# A nanobody against a Chloroflexota DUF433 domain-containing protein

Target, a DUF433 domain-containing protein from Chloroflexota: MGASTMLGMPAAVDVPLRTEDGVIRVGRSRVTLDAVIADFHGGASPEEIARHYSALHVSDVYLVIGYYLRNQADIDAYIDAQERLAADARRRYEADHPNDPLRERLIAALAEKRNPGG

Starting nanobody: QVQLQESGGGLVQAGGSLRLSCAASERISGVLAYGWFRQGPGKEREFAAAIMLIPGTTYYADSVKGRFTISRDNDKNTVYLQMNSLKPDDTAVYYCAAGPITDELLLRRAEEYDYWGQGTQVTVSS

Computed backbone of the complex, before any changes:
């Protein structure tokens, strides 16, 4: 028998997302929602994303992408909030550690993360 | 100006149910959570329930857990508070609030919410 009532009670599918300390992560992994969505915007297929992040099941990636497409405004707002928190943390670190060689390495790592192929 | 508008309050017998609605006049940019707060006669305003819009996780005060359910209508920018098994102690003005909250510990703090409705009265008679 299909659904419990044919047209009035669609089957629920849990989105494999959990929040830990204000950060949304995928499945039981430490991979963030932000990371999956960034790869998706970069043109990666769910299969490519699952290869990139070996802790992810491809089925979870498909569910997360589908959820994103149905909730773009809310998820984009979440990602923007996370980016602002990261930018604020970076500014505070740089203000406390001017001319730190680690600062140069952090800036290079962030540029590589944003544009890994370019 | 974005406005939150509560509705669904009223008078109900103990043991009864009410459903409160909170509608935003338009989608609020930067909002990541909605909350319900209540203020009973002679009491300070207290947290009742909240929902993080992503991924939809819900949170409740111990005093209402199991009796109240917060939910969201994805199509209408509307949040609901289903209140079952109402008690006289649930009598309060109920306020809807919205804010840019990402940390579940901050969801219970009224000062973290930027947008507030006018409130709707719920009265539970013996």
């Amino acid at each position: 028998m299909g659904a419990s009532t044919m047209l009035g009670m669609p089957a629920a599918v849990d989105v494999p997302l959990r929040t830990e300390d204000g950060v949304i992560r995928v499945g039981r992994s430490r991979v963030t929602l932000d990371a999956v969505i960034a790869d998706f915007h970069g043109g990666a297929s769910p299969e490519e994303i699952a290869r990139h992040y070996s802790a992810l099941h491809v089925s979870d990636v498909y569910l997360v992408i589908g959820y994103y497409l149905r909730n773009q405004a809310d998820i984009d707002a979440y990602i923007d909030a996370q980016e602002r928190l990261a930018a604020d943390a970076r500014r505070r670190y740089e203000a406390d550690h001017p001319n730190d060689p680690l600062r140069e390495r952090l800036i290079a790592a962030l540029a590589e993360k944003r544009n890994p192929g370019g | 100006q974005v406005q939150l508008q509560e509705s669904g309050g009223g008078l109900v017998q103990a043991g009864g149910s009410l459903r409160l609605s909170c509608a935003a006049s338009e989608r609020i940019s930067g909002v990541l959570a909605y909350g319900w707060f209540r203020q009973g006669p002679g009491k300070e305003r207290e947290f009742a329930a909240a929902i993080m819009l992503i991924p939809g996780t819900t949170y409740y005060a111990d005093s209402v857990k199991g009796r109240f359910t917060i939910s969201r209508d994805n199509d209408k920018n509307t949040v609901y508070l289903q209140m079952n098994s109402l008690k006289p102690d649930d009598t309060a003005v109920y306020y809807c609030a919205a804010g840019p909250i990402t940390d579940e510990l901050l969801l219970r703090r009224a000062e973290e919410y930027d947008y507030w409705g006018q409130g709707t009265q719920v009265t539970v008679s013996s």

The site on the target combines strand residues, including Leu17, Arg18 and Ile24, with a helical surface that includes Tyr67 and the stretch from Ala73 to Leu85. In the starting nanobody, CDR1 lies along that stretch, CDR2 reaches between it and the strands, and framework residue Arg72 forms a salt bridge with target Asp74. Residues are numbered sequentially along each chain, not by an antibody scheme.

All structures and changes in binding described here come from computation, not measurement. Each mutant is made from, and compared with, the best design so far, called the template.

## CDR2 and its surroundings

The first mutant has asparagine in place of Gly56, a CDR2 residue that only grazes target Tyr67. Predicted affinity decreases, and the starting design remains the template. Asn56 makes no more contact than glycine does, while binder Ile54 loses its packing against target Asn71 and binder Pro55 its backbone hydrogen bond to target Tyr67. The loop may depend on a backbone shape that glycine adopts easily.

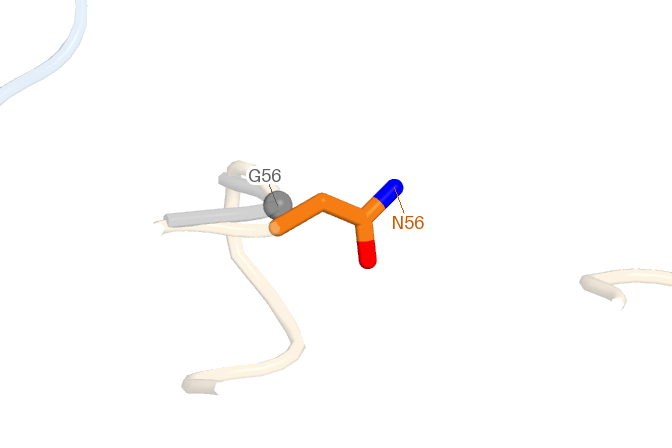
Asparagine in place of Gly56, with no target residue near enough to draw; close-ups show the old side chain in gray, the new one in orange and target residues in blue. In every panel, a dashed line is a polar contact in that particular model; the text counts only contacts that most of the models share.

Glutamate in place of Gly56 changes the same glancing contact with target Tyr67. This is expected to hurt badly, and glycine stays. No reliable pose emerges, so there are no contacts to interpret, though the result also fits a loop with little tolerance for a side chain here.

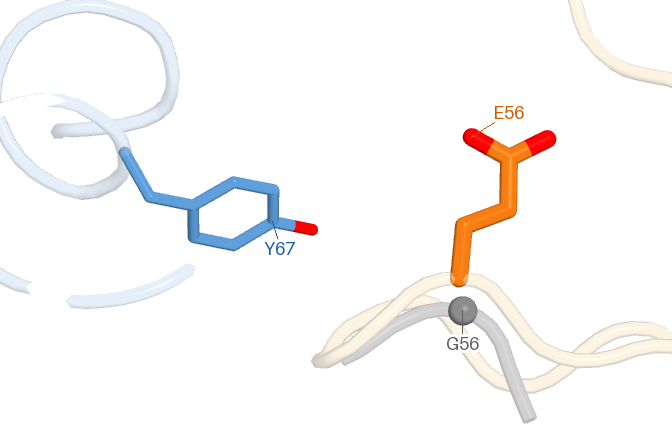
Glutamate in place of Gly56, beside target Tyr67.

Valine in place of Ile54 shortens a side chain that rests against target Ile24, Tyr67, Asn71, Asp74 and Ile75. Predicted affinity increases, and this mutant becomes the template. Val54 still packs against Ile24, Asp74 and Ile75, but no longer against Tyr67 or Asn71. The contacts alone do not explain the gain; perhaps the smaller branched side chain fits with less strain.

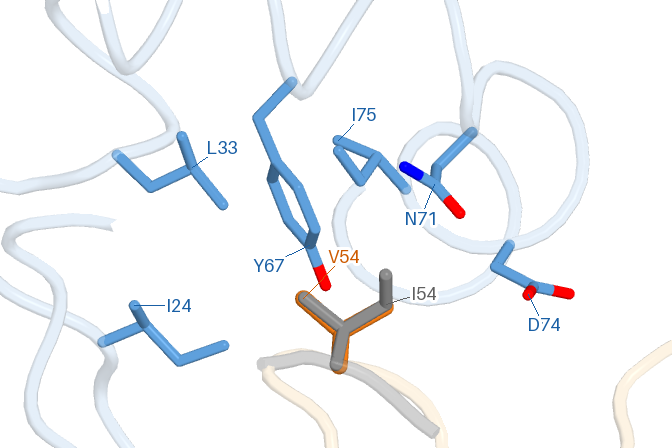
Valine in place of Ile54, among target Ile24, Leu33, Tyr67, Asn71, Asp74 and Ile75.

A double mutant has threonine in place of Arg27 and lysine in place of Val54. Arg27, in CDR1, touches target Ala73, hydrogen-bonds to its backbone and forms a salt bridge with Asp74, while Val54 sits against target Ile24, Asp74 and Ile75. Predicted affinity decreases sharply, and neither mutation is kept. The nanobody adopts a different pose, with Lys54 against target His52 and Thr27 making no lasting contact. Removing a salt bridge and putting a charge into a largely nonpolar patch could both contribute.

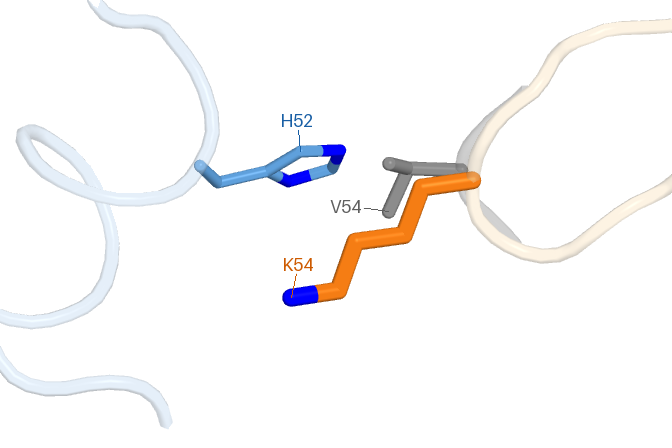
Lysine in place of Val54, near target His52, with the old binder laid onto the new pose.

Arginine in place of Leu53 comes together with tryptophan in place of Pro55. In the template, Leu53 leans on target Asp74 and Pro55 on target Leu17. The pair is expected to hurt severely and is dropped. The complex cannot be modelled with confidence. Two large side chains may overcrowd the loop, but their effects cannot be separated.

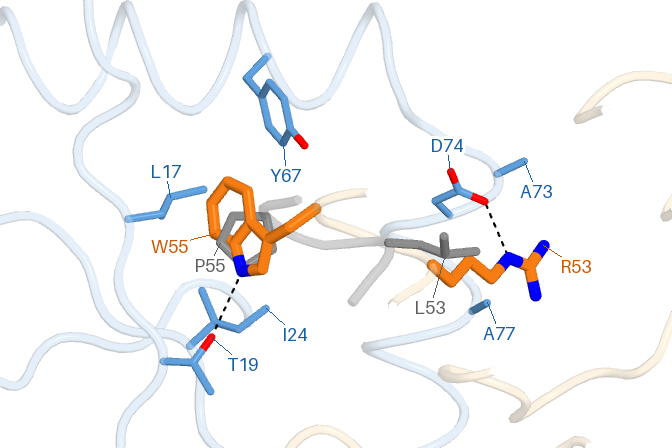
Arginine in place of Leu53 and tryptophan in place of Pro55, with target Leu17, Thr19, Ile24, Tyr67, Ala73, Asp74 and Ala77.

## The edge of CDR3 and the tip of CDR2

Glutamate in place of Pro100 alters a CDR3 residue with no consistent target contact. Predicted affinity is essentially unchanged, so the template keeps proline. Glu100 does form a salt bridge with target Arg84. At the edge of an interface, such a pair may only repay the cost of drawing both charges away from water.

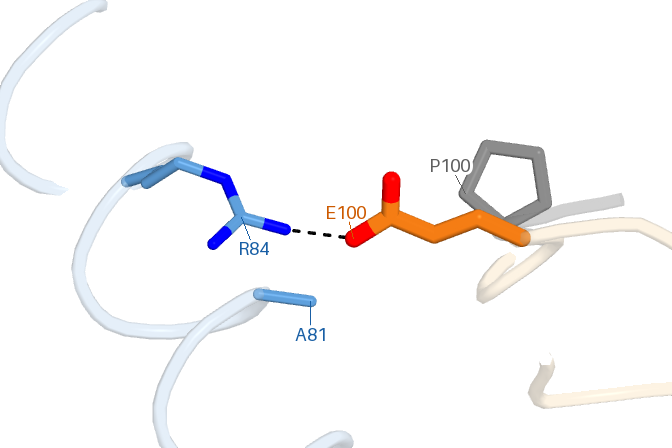
Glutamate in place of Pro100, with target Ala81 and Arg84.

Methionine in place of Pro55 puts a long, flexible side chain where the ring meets target Leu17. It is expected neither to help nor to hurt appreciably, and is not carried forward. Met55 reaches target Arg18 and Ile24 as well as Leu17, and binder Val54 gains a backbone hydrogen bond to target Tyr67 and packing against Tyr78. The cost of ordering a flexible residue may offset these additions.

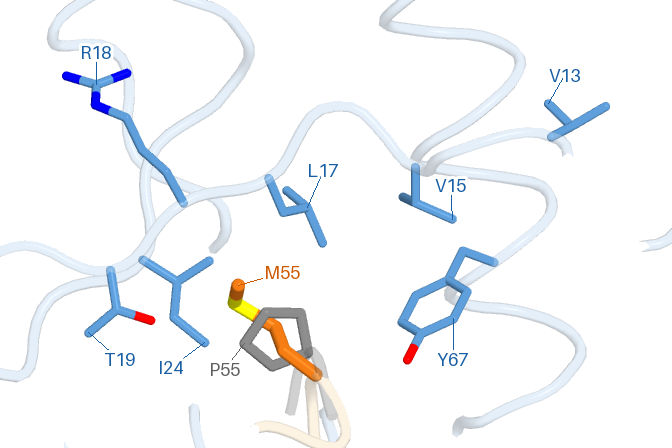
Methionine in place of Pro55, with target Val13, Val15, Leu17, Arg18, Thr19, Ile24 and Tyr67.

## CDR1 and CDR3 along the target helix

Aspartate in place of Arg27 reverses the charge of the residue that engages target Ala73 and Asp74. Predicted affinity decreases, and arginine is retained. Asp27 has no stable contact with the target. The lost salt bridge and hydrogen bond are the likely cause, possibly along with repulsion from Asp74.

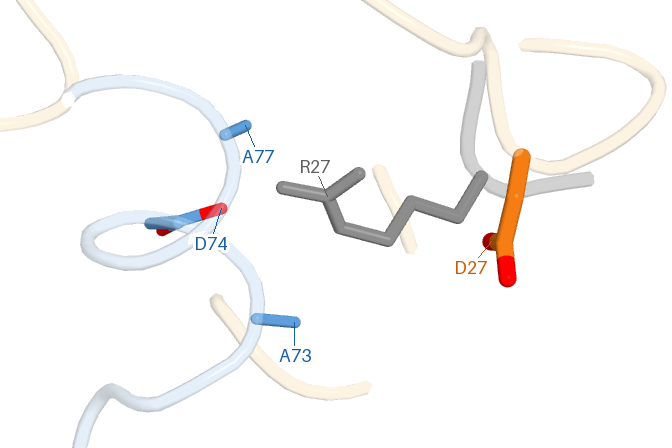
Aspartate in place of Arg27, with target Ala73, Asp74 and Ala77.

Asparagine in place of Arg27 presents a neutral polar group to the same target residues, Ala73 and Asp74. This mutation is also expected to hurt, leaving the template as it is. Asn27 likewise fails to hold on to the target. Repulsion therefore cannot be the whole explanation, and the position probably needs arginine's reach, its positive charge or both.

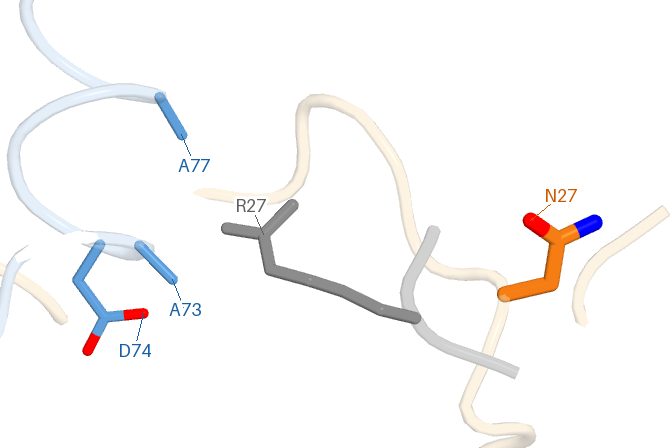
Asparagine in place of Arg27, with target Ala73, Asp74 and Ala77.

Glycine in place of Leu32 removes a CDR1 side chain that covers target Ala77 and Tyr78. The decrease in predicted affinity is large, and leucine stays. Gly32 makes no lasting contact. Binder Val54 and Thr102 now touch target Tyr78, and binder Asp103 touches target Gly22, but these contacts apparently cannot replace leucine's nonpolar packing. Glycine may also loosen the loop.

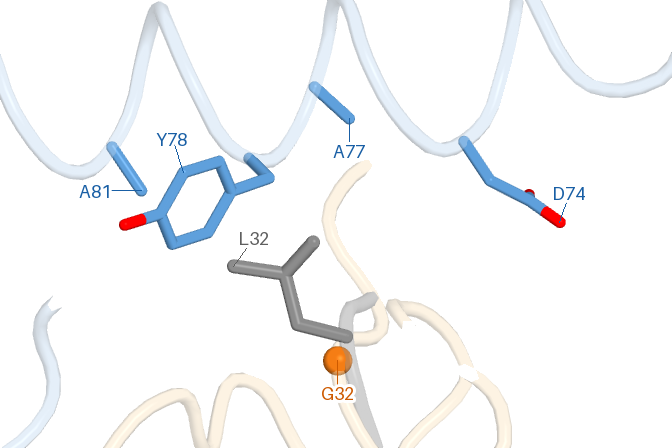
Glycine in place of Leu32, with target Asp74, Ala77, Tyr78 and Ala81.

Leucine in place of Thr102 changes a CDR3 residue that only brushes target Thr19, Gly22, Ala81, Gln82 and Leu85. The mutation is expected to help, and it joins Val54 in the template. Leu102 settles against target Tyr78, Ala81 and Gln82. A longer, nonpolar side chain probably closes a gap that threonine leaves, burying more of the helix face.

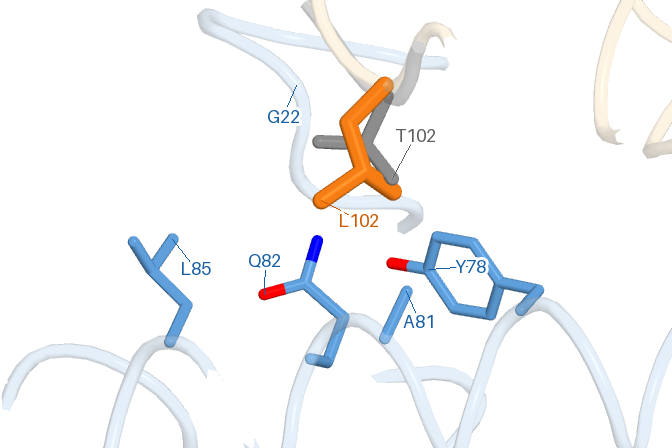
Leucine in place of Thr102, with target Gly22, Tyr78, Ala81, Gln82 and Leu85.

## The surfaces around target Leu17 and Tyr78

Glycine in place of Pro55 removes the ring from a residue that packs against target Leu17 and hydrogen-bonds through its backbone to target Tyr67. Predicted affinity decreases steeply, and the mutation is discarded. Gly55 keeps the hydrogen bond but loses Leu17. This suggests that the bond is not enough without nonpolar packing, although added flexibility next to binder Gly56 could also matter.

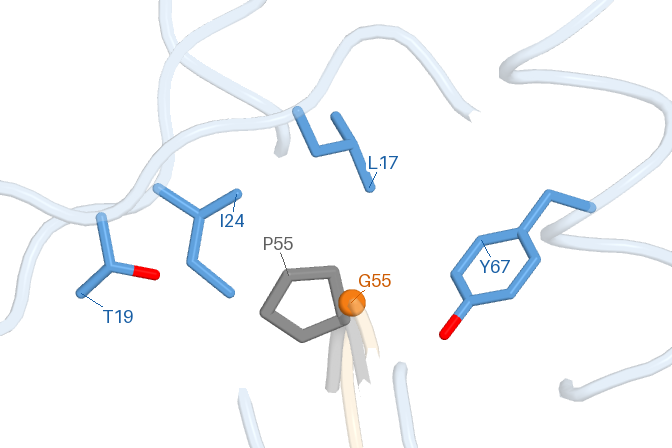
Glycine in place of Pro55, with target Leu17, Thr19, Ile24 and Tyr67.

Another mutant combines leucine in place of Pro55 with serine in place of Leu105. Pro55 contacts target Leu17 and Tyr67, whereas Leu105, in CDR3, has no regular partner on the target. Predicted affinity increases, and both mutations enter the template. Leu55 packs against target Leu17, Arg18, Ile24 and Tyr67, and binder Val54 gains a backbone hydrogen bond to Tyr67 and contact with target Tyr78. Ser105 remains unengaged.

The contacts point toward Leu55, which is less flexible than methionine and, unlike it, also packs against Tyr67. However, methionine makes most of the same contacts with no predicted gain, and neither mutation is tested alone, so the credit belongs to the pair.

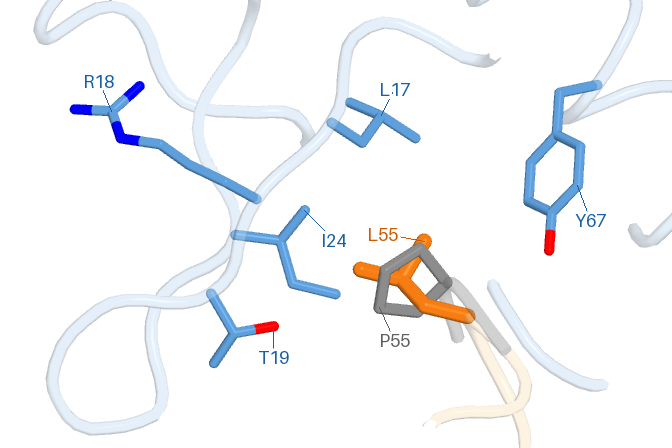
Leucine in place of Pro55, with target Leu17, Arg18, Thr19, Ile24 and Tyr67.

Glutamate in place of Leu55 brings a carboxylate to the position that contacts target Leu17, Arg18, Ile24 and Tyr67. It is expected to hurt greatly, so the template keeps leucine. Glu55 hydrogen-bonds to target Thr19, but gives up the packing and forms no salt bridge with Arg18. A polar contact seems a poor exchange for covering this mostly nonpolar patch.

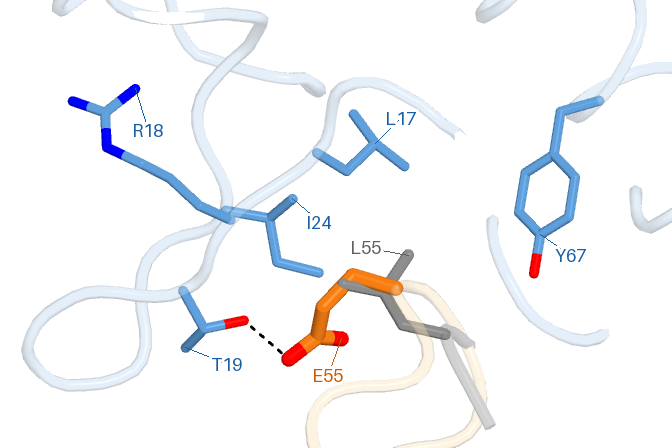
Glutamate in place of Leu55, with target Leu17, Arg18, Thr19, Ile24 and Tyr67.

Phenylalanine in place of Leu32 sets an aromatic ring where leucine meets target Ala77 and Tyr78. Predicted affinity decreases, and the template is unchanged. Phe32 keeps these contacts and adds target Ala81, but binder Leu102 loses its packing against Ala81 and Gln82, and binder Val54 loses target Ile75. The ring probably crowds its neighbors off the helix. Together with the glycine mutant, this suggests that position 32 suits a side chain of about leucine's size.

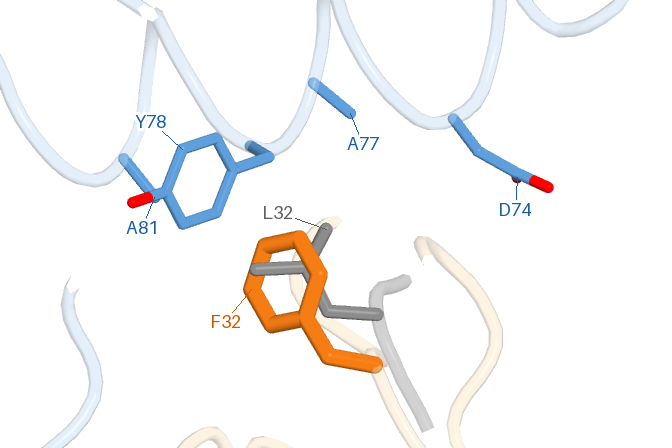
Phenylalanine in place of Leu32, with target Asp74, Ala77, Tyr78 and Ala81.

## The interface as a whole

The best design has valine in place of Ile54, leucine in place of Pro55, leucine in place of Thr102 and serine in place of Leu105. Its predicted affinity is far higher than that of the starting nanobody, and its interface is modelled with confidence.

Final nanobody: QVQLQESGGGLVQAGGSLRLSCAASERISGVLAYGWFRQGPGKEREFAAAIMLVLGTTYYADSVKGRFTISRDNDKNTVYLQMNSLKPDDTAVYYCAAGPILDESLLRRAEEYDYWGQGTQVTVSS

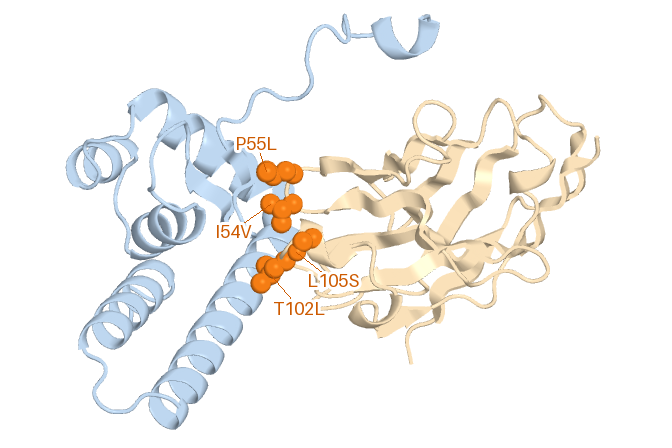
The final complex, with the target in pale blue, the binder in pale orange and the side chains that differ from the start as orange spheres.

The predictions favor medium-sized, branched nonpolar side chains across all three CDRs. In CDR2, these are Val54, against target Ile24, Asp74, Ile75 and Tyr78 with its backbone bonded to Tyr67, and Leu55, tested only alongside Ser105, against target Leu17, Arg18, Ile24 and Tyr67. Binder Leu32 covers target Ala77 and Tyr78, and binder Leu102 continues along the helix over Tyr78, Ala81 and Gln82. Beside target Asp74, the predictions favor a long, positive side chain at binder position 27. Binder Arg72 also pairs with Asp74, though no mutant tests it.

In the binder, the predictions argue for keeping glycine at 56 and for avoiding short polar residues at 27, glycine at 32 or 55, phenylalanine at 32 and glutamate at 55. Lysine at 54 and bulky residues at 53 and 55 also look unfavorable, though only on the evidence of double mutants. Added contacts do not by themselves raise predicted affinity: the favored side chains fill the available nonpolar surface without displacing their neighbors.